This site poses a mixed chemical problem: its loops put greasy side chains beside acidic and basic ones, so a binder must cover nonpolar surface while finding partners for charges and exposed backbone. The target is a protein from Oscillospiraceae, annotated as containing a large polyvalent protein associated domain, and the binder is an antibody Fv. All structures and effects described here are computational predictions, judged at the binding interface rather than measured.

Target sequence: MEKAKTYQVEGATLTIPLQYDQKTGKYMEVYPDFLEHPIYTPEGHPIMLTLEDACAFGEERSAGEGLIDCGSCRFYRPFSNTLIGVCGHEKNRKA

Starting antibody: VH: QVKLQQSGAEFVKAGASVKLSCKTSGYRISRSLMHWVKQSPGQGLEWIGEIEGLNLNINYNQKFKGKATLTVDKSSSTAYMHLNSLTSEDSAVYYCTSQVPRNISWGQGTTVTVSS VL: DIELTQSPLSLPVSLGDQASISCTSSQSYVMSDGKTYVHWYLQKPGQSPKLLIYTVSNLGSGVPDRFSGSGSGTDFTLKISRVEAADLGIYFCSQETLHSLTFGGGTKLEIK

Backbone model:
């Protein structure tokens, strides 16, 4: 018996395992390593964790707000109420 | 700070192959765009190709298609360039570069000397 | 594909002079993100190139503000307000597209 949660992210289906964390007493989502094993939308856009390090083409959302991760990048489309989203930069698109 | 450590000098015979390495640190290679560049004596800089660290998408300068093969090993944070069928025209210094947000870092270069 | 032409090929100067180096592309290219990826590098004798300016006008880390970059379309310029001995060497421009990177032929900044 494995608990999991399924998301539809811009046409991609993601099944995210839940694991019981004894330290918190809660079931926690365990996201896969999207850098090691990328998952893409049908249009070829990679799915990324919000807190993943910014890529070579990242750009801050507004001048002076900073760029440290995908979540702070203007090309990132967060998936609501999750820690994942889609990178929309054409240079990162799978051909 | 992003640092690039390239493999040592190569002294090889014409017709042989060589595999050059470029180990990165200070930033995830999966978040970098890696380029390889040739500099012959008395010549400018010639772009060989690029490999994007996440998707492993590769673009080659048409001149180097069939000559150079680019790969990345994510687990060791190392980019590689394989050069085949070497001739004296391949004798040069070869650089790798790493493009990350707001910076482009260059390796120290690897000299390849091809003897007849 | 884009070709970059640098001028002059050699630029003799006295220390303290202003210097201006031109990089002209064979065609205008703006990446899908709206940015022009033209970069400038300095290669000193016996060293690898070092980044000076990225994306037309942004100073690289640790680069003195006597260096500036400007341009648009096909015409790009690197300026040095007061040349110092540490600035001598060969300057390269580059331009990145979605599928390629091109370097200019280089400009040697030298004394006299």
């Amino acid at each position: 018996m494995e608990k999991a949660k399924t998301y539809q992210v811009e046409g991609a289906t993601l099944t995210i395992p839940l694991q019981y964390d004894q330290k918190t007493g809660k079931y926690m989502e365990v996201y896969p390593d999207f850098l090691e094993h990328p998952i893409y939308t049908p249009e070829g856009h990679p799915i990324m964790l919000t807190l993943e390090d910014a890529c070579a083409f990242g750009e801050e959302r507004s001048a002076g707000e900073g760029l440290i991760d995908c979540g702070s990048c203007r090309f990132y489309r967060p998936f609501s109420n999750t820690l994942i989203g889609v990178c929309g930069h054409e240079k990162n698109r799978k051909a | 700070q992003v640092k690039l450590q390239q493999s040592g000098a190569e002294f090889v015979k014409a017709g042989a192959s060589v595999k050059l390495s470029c180990k990165t640190s200070g930033y995830r290679i999966s978040r970098s765009l890696m380029h390889w560049v040739k500099q012959s004596p008395g010549q400018g800089l010639e772009w060989i190709g690029e490999i994007e660290g996440l998707n492993l998408n590769i673009n080659y300068n048409q001149k180097f298609k069939g000559k150079a093969t680019l790969t990345v090993d994510k687990s060791s944070s190392t980019a590689y360039m394989h050069l085949n069928s070497l001739t004296s025209e391949d004798s040069a210094v070869y650089y790798c570069t790493s493009q990350v947000p707001r910076n482009i870092s260059w390796g120290q270069g690897t000299t390849v000397t091809v003897s007849s | 594909d884009i070709e970059l032409t640098q001028s002059p090929l050699s630029l003799p100067v006295s220390l303290g002079d202003q210097a201006s180096i031109s990089c002209t592309s064979s065609q205008s290219y703006v990446m899908s993100d709206g940015k022009t990826y033209v970069h400038w590098y300095l290669q000193k004798p016996g060293q690898s190139p070092k980044l000076l300016i990225y994306t037309v006008s942004n100073l690289g880390s640790g680069v003195p503000d006597r260096f500036s970059g400007s341009g648009s379309g096909t015409d790009f310029t690197l300026k040095i307000s007061r040349v110092e001995a540490a600035d001598l060497g060969i300057y390269f421009c580059s331009q990145e597209t979605l599928h390629s990177l091109t370097f200019g032929g280089g400009t040697k900044l030298e004394i006299k």

H: and L: mark the antibody's heavy and light chains, each numbered sequentially; residues without a prefix belong to the target. Each mutant is compared with the parent sequence, the best design so far.

Q: What does H:N55→D do in CDR-H2?

A: It is predicted to be damaging. The asparagine rests against Y40 and hydrogen bonds to it and to the N92 backbone. The mutant has no reliable pose, but aspartate's inability to donate a hydrogen bond is a plausible cause.

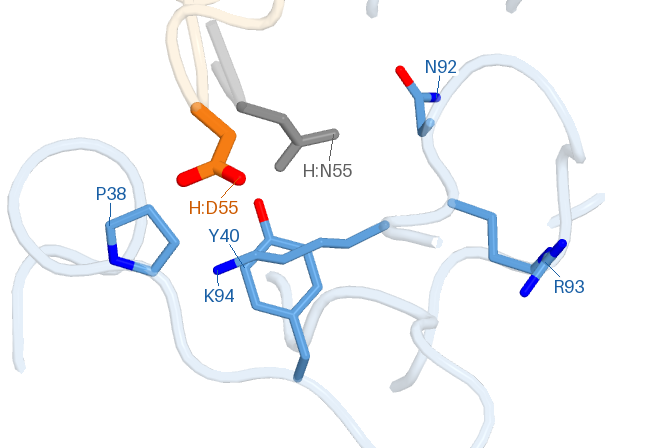
H:N55→D near Y40 and N92, with the old side chain gray, the new one orange and the target blue. In every panel, a dashed line is a polar contact in that particular model; the description keeps to bonds found in a majority of the models.

Q: How does H:N55→Q compare?

A: It is predicted to be tolerated, with no real change, so the parent stays. The longer amide keeps the bonds to Y40 and N92 and reaches K94, while H:N57 loses its bond to the R93 backbone.

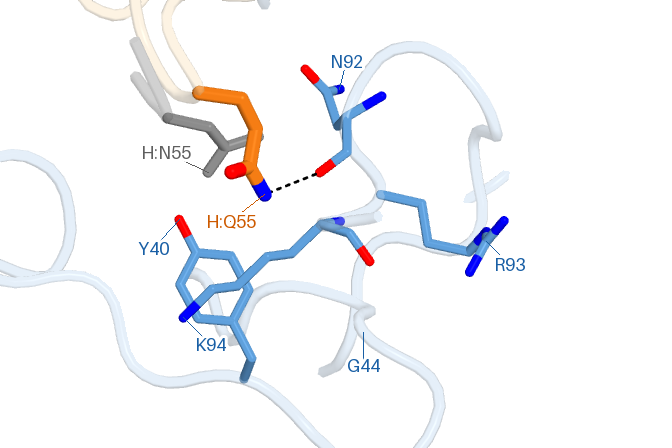
H:N55→Q near Y40, N92 and K94.

Q: What happens with H:R28→Q in CDR-H1?

A: Predicted affinity falls. The arginine lies against L35, near the acidic D33, E52 and D53. Losing its positive charge may matter, though the mutant's pose is too uncertain to tell.

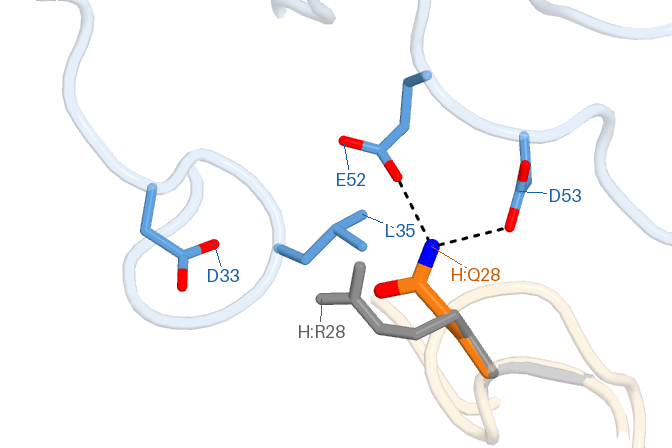
H:R28→Q near D33, L35, E52 and D53.

Q: And H:R28→W?

A: Predicted affinity falls sharply, again without a dependable pose. Tryptophan could in principle cover L35, but both neutral replacements fare poorly, suggesting that this acidic neighborhood prefers a flexible, positive side chain.

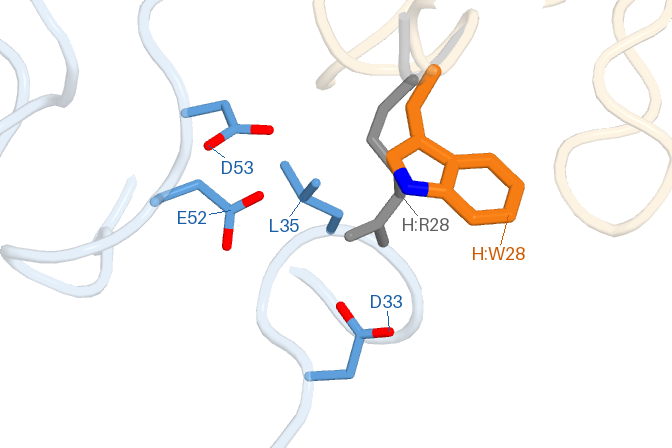
H:R28→W near D33, L35, E52 and D53.

Q: What follows from H:L54→F in CDR-H2?

A: The mutation is predicted to be advantageous and joins the parent sequence. Leucine contacts L35, P38 and P46; phenylalanine keeps these and adds Y40 and M48. Fuller coverage of this hydrophobic patch probably outweighs H:N55 losing Y40 and H:N57 losing the R93 backbone.

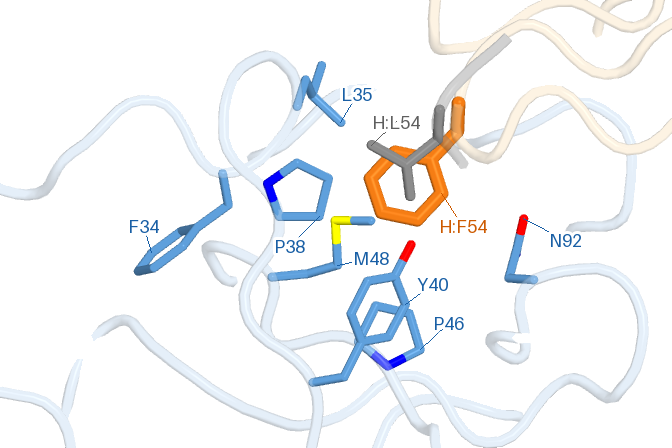
H:L54→F among L35, P38, Y40, P46 and M48.

Q: How does H:S32→Y fare in CDR-H1?

A: It is predicted to be severely damaging. Serine only grazes A56, and the mutant cannot be placed with confidence. Tyrosine may be too bulky for the loop itself, but the contacts do not establish this.

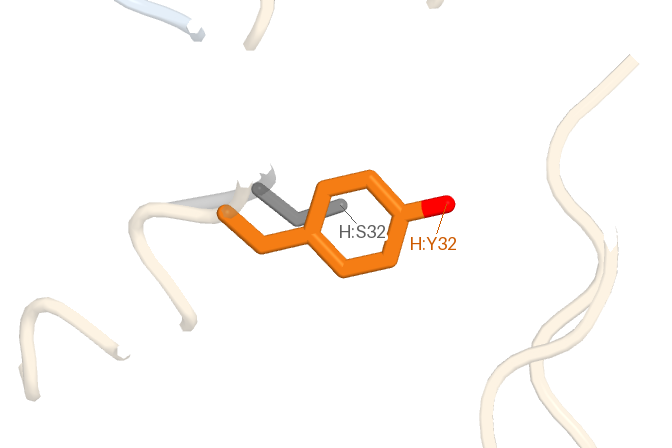
H:S32→Y laid onto the earlier design's pose, with no target residue close enough to draw.

Q: What about H:P101→G in CDR-H3?

A: Predicted affinity falls steeply. Proline nestles against A54, C55 and L67, whereas glycine offers only a backbone hydrogen bond to A56. Removing the ring likely costs both nonpolar contact and loop rigidity.

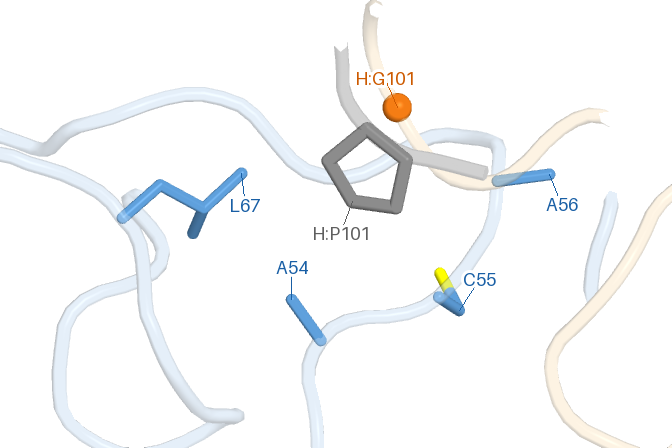
H:P101→G near A54, C55, A56 and L67.

Q: What does H:S32→T bring?

A: Predicted affinity rises greatly, and the mutant becomes the parent sequence. Threonine, like serine, just brushes A56, while the salt bridge to K91 passes from H:E50 to H:E52. These contacts do not explain so large a gain; the added methyl may help shape the loop.

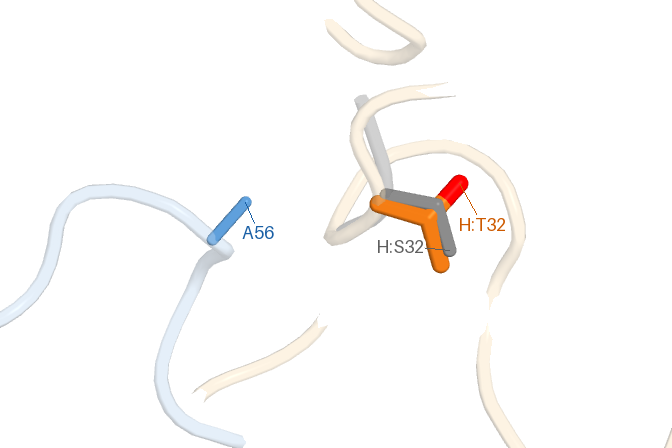
H:S32→T beside A56.

Q: What is the effect of L:M31→R in CDR-L1?

A: It is predicted to be tolerated, without benefit, and is not kept. Methionine has no consistent target contact, and arginine merely skims A56, F57 and E59. Nearby residues gain hydrogen bonds to E59 and L:K35 pairs with E60, but such exposed interactions may be worth little.

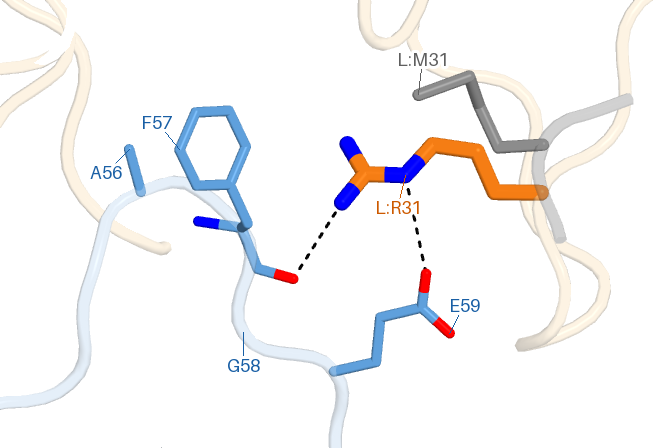
L:M31→R near A56, F57 and E59, with the old binder laid onto the new pose.

Q: How does the design respond to H:F54→N?

A: Predicted affinity falls a long way. The ring sits against L35, P38, P46, M48 and N92, while the small, polar asparagine makes only glancing contact with the patch, presumably leaving it poorly covered. H:R31 also loses its backbone bond to A56.

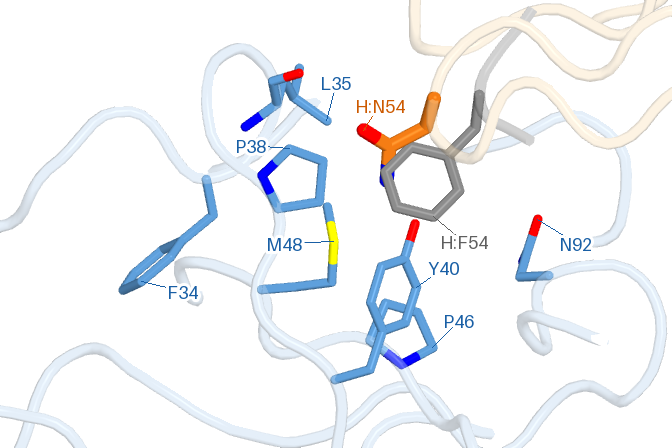
H:F54→N among L35, P38, Y40, P46 and M48.

Q: And to H:F54→D?

A: This is predicted to be highly damaging, and no trustworthy pose emerges. Aspartate gives up the ring and would bring a charge to a greasy surface. The series suggests that this position rewards nonpolar bulk.

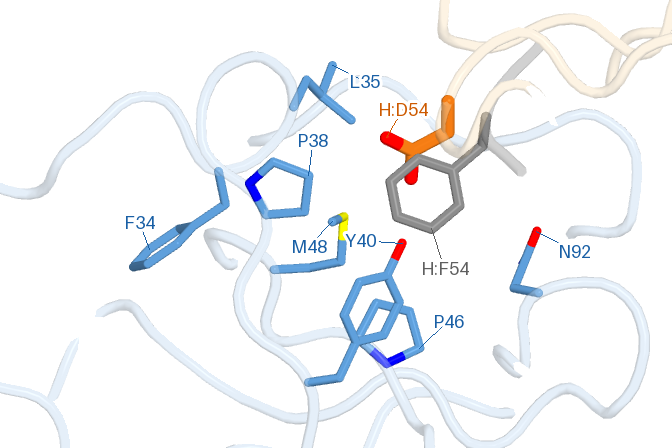
H:F54→D among L35, P38, Y40, P46 and M48.

Q: What does H:Y27→R do in CDR-H1?

A: Predicted affinity falls. Arginine keeps tyrosine's hydrogen bond to the A54 backbone but loses its packing against D53. The pose shifts, parting H:F54 from N92 and H:P101 from A54, so the ring may help seat the antibody.

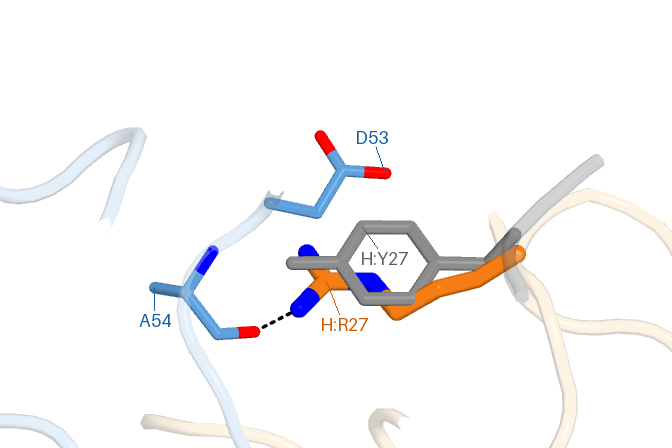
H:Y27→R beside D53 and A54.

Q: What comes of H:E52→N in CDR-H2?

A: Predicted affinity rises, and the mutation is carried forward. Asparagine stays against F57 and trades the K91 salt bridge for hydrogen bonds to N92 and the K91 backbone; H:N55 also bonds to the R93 backbone. An amide, which both donates and accepts, seems to suit this stretch better than a carboxylate.

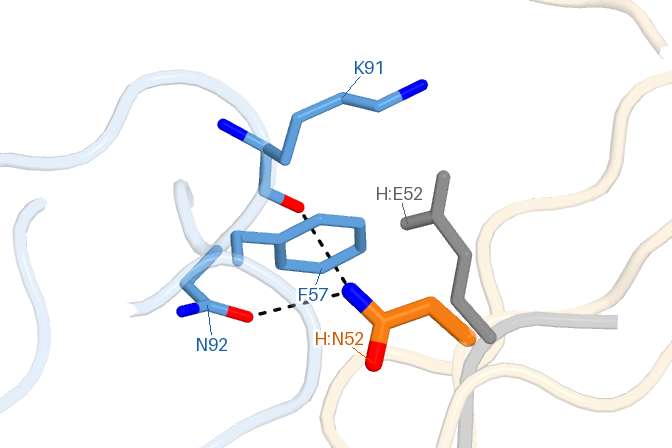
H:E52→N near F57, K91 and N92.

Q: What about L:S32→M in CDR-L1?

A: It is predicted to be tolerated, leaving things about level, and the parent stands. Neither side chain holds a lasting target contact. L:K35 and L:Y37 gain polar bonds to E59, to no evident advantage.

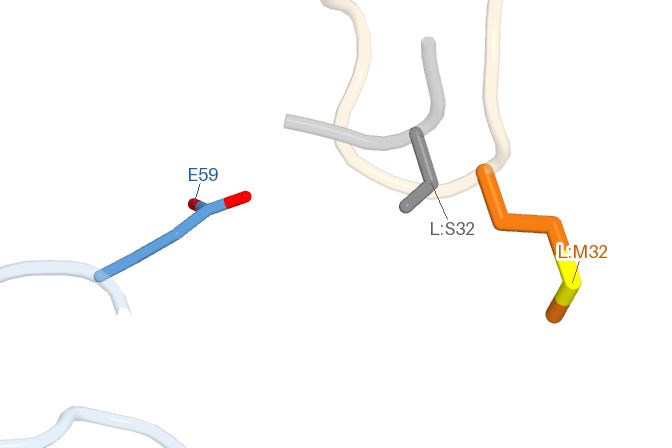
L:S32→M near E59.

Q: How does the adjacent L:D33→E fare?

A: Predicted affinity is essentially unchanged, so aspartate remains. Glutamate adds contact with F75, but either acid lies against the like-charged E59, so any repulsion presumably persists.

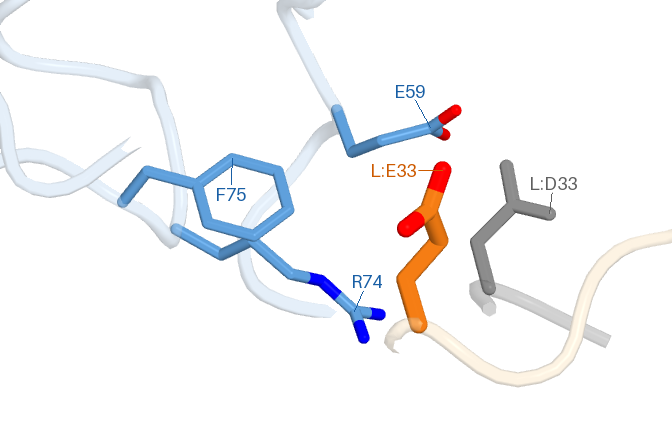
L:D33→E near E59, R74 and F75.

Q: What happens with H:R31→H in CDR-H1?

A: The mutation is predicted to be strongly damaging. Arginine lies along L35, E52 and C55 and bonds to the backbones of D53 and A56. Histidine keeps much of this and hydrogen bonds to E52, but loses the D53 backbone bond, while H:Y27 leaves D53. Arginine's reach and charge probably matter among these acids.

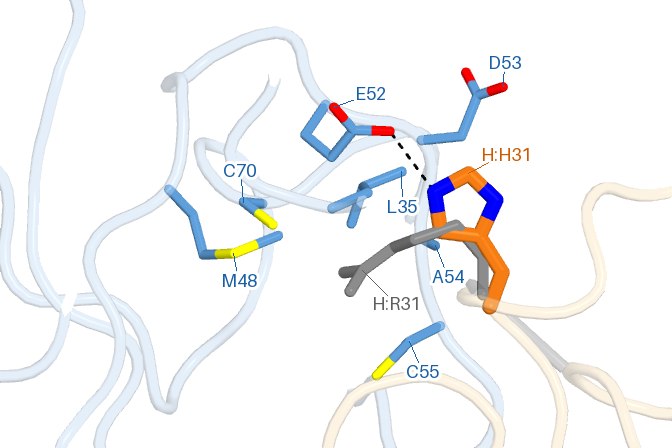
H:R31→H near L35, E52, D53 and C55.

Q: What is the result of H:N55→T?

A: Predicted affinity falls. In this parent, asparagine bonds to the backbones of K91 and R93; threonine only rests against Y40 and N92. Farther off, H:R28 switches its salt bridge from D33 to E52. With the aspartate and glutamine mutants, this suggests a preference for an amide.

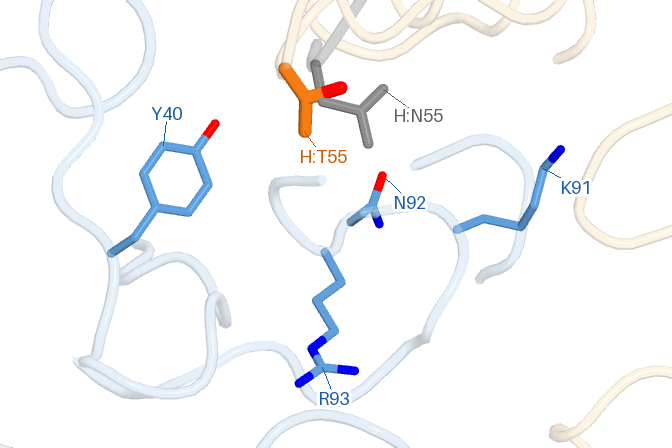
H:N55→T near Y40, K91, N92 and R93.

The best design overall combines H:S32→T/H:E52→N/H:L54→F. Its predicted affinity is far above that of the start, and its interface is modelled with confidence.

Final antibody: VH: QVKLQQSGAEFVKAGASVKLSCKTSGYRISRTLMHWVKQSPGQGLEWIGEINGFNLNINYNQKFKGKATLTVDKSSSTAYMHLNSLTSEDSAVYYCTSQVPRNISWGQGTTVTVSS VL: DIELTQSPLSLPVSLGDQASISCTSSQSYVMSDGKTYVHWYLQKPGQSPKLLIYTVSNLGSGVPDRFSGSGSGTDFTLKISRVEAADLGIYFCSQETLHSLTFGGGTKLEIK

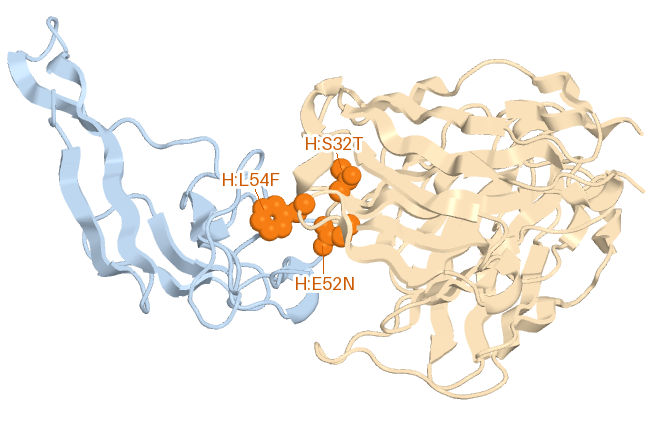
The final complex, with the target pale blue, the binder pale orange and side chains that differ from the start as orange spheres.

The predictions favor an interface carried by the heavy chain. The hydrophobic patch of L35, P38, Y40, P46 and M48 wants a large nonpolar side chain at H:54, with phenylalanine the best tried. The stretch from K91 to R93 favors amides at H:52 and H:55, with H:E50 pairing with K91. Around D33, E52 and D53, the models prefer arginine at H:28 and H:31 and tyrosine at H:27. Proline at H:101 covers A54, C55 and L67, and H:32 does best with threonine, for reasons the contacts leave open.

The predictions argue against small polar or acidic residues at H:54, aspartate or threonine at H:55, tyrosine at H:32, glycine at H:101 and replacing the CDR-H1 arginines. The CDR-L1 changes tried near E59 make little predicted difference, even when they add contacts.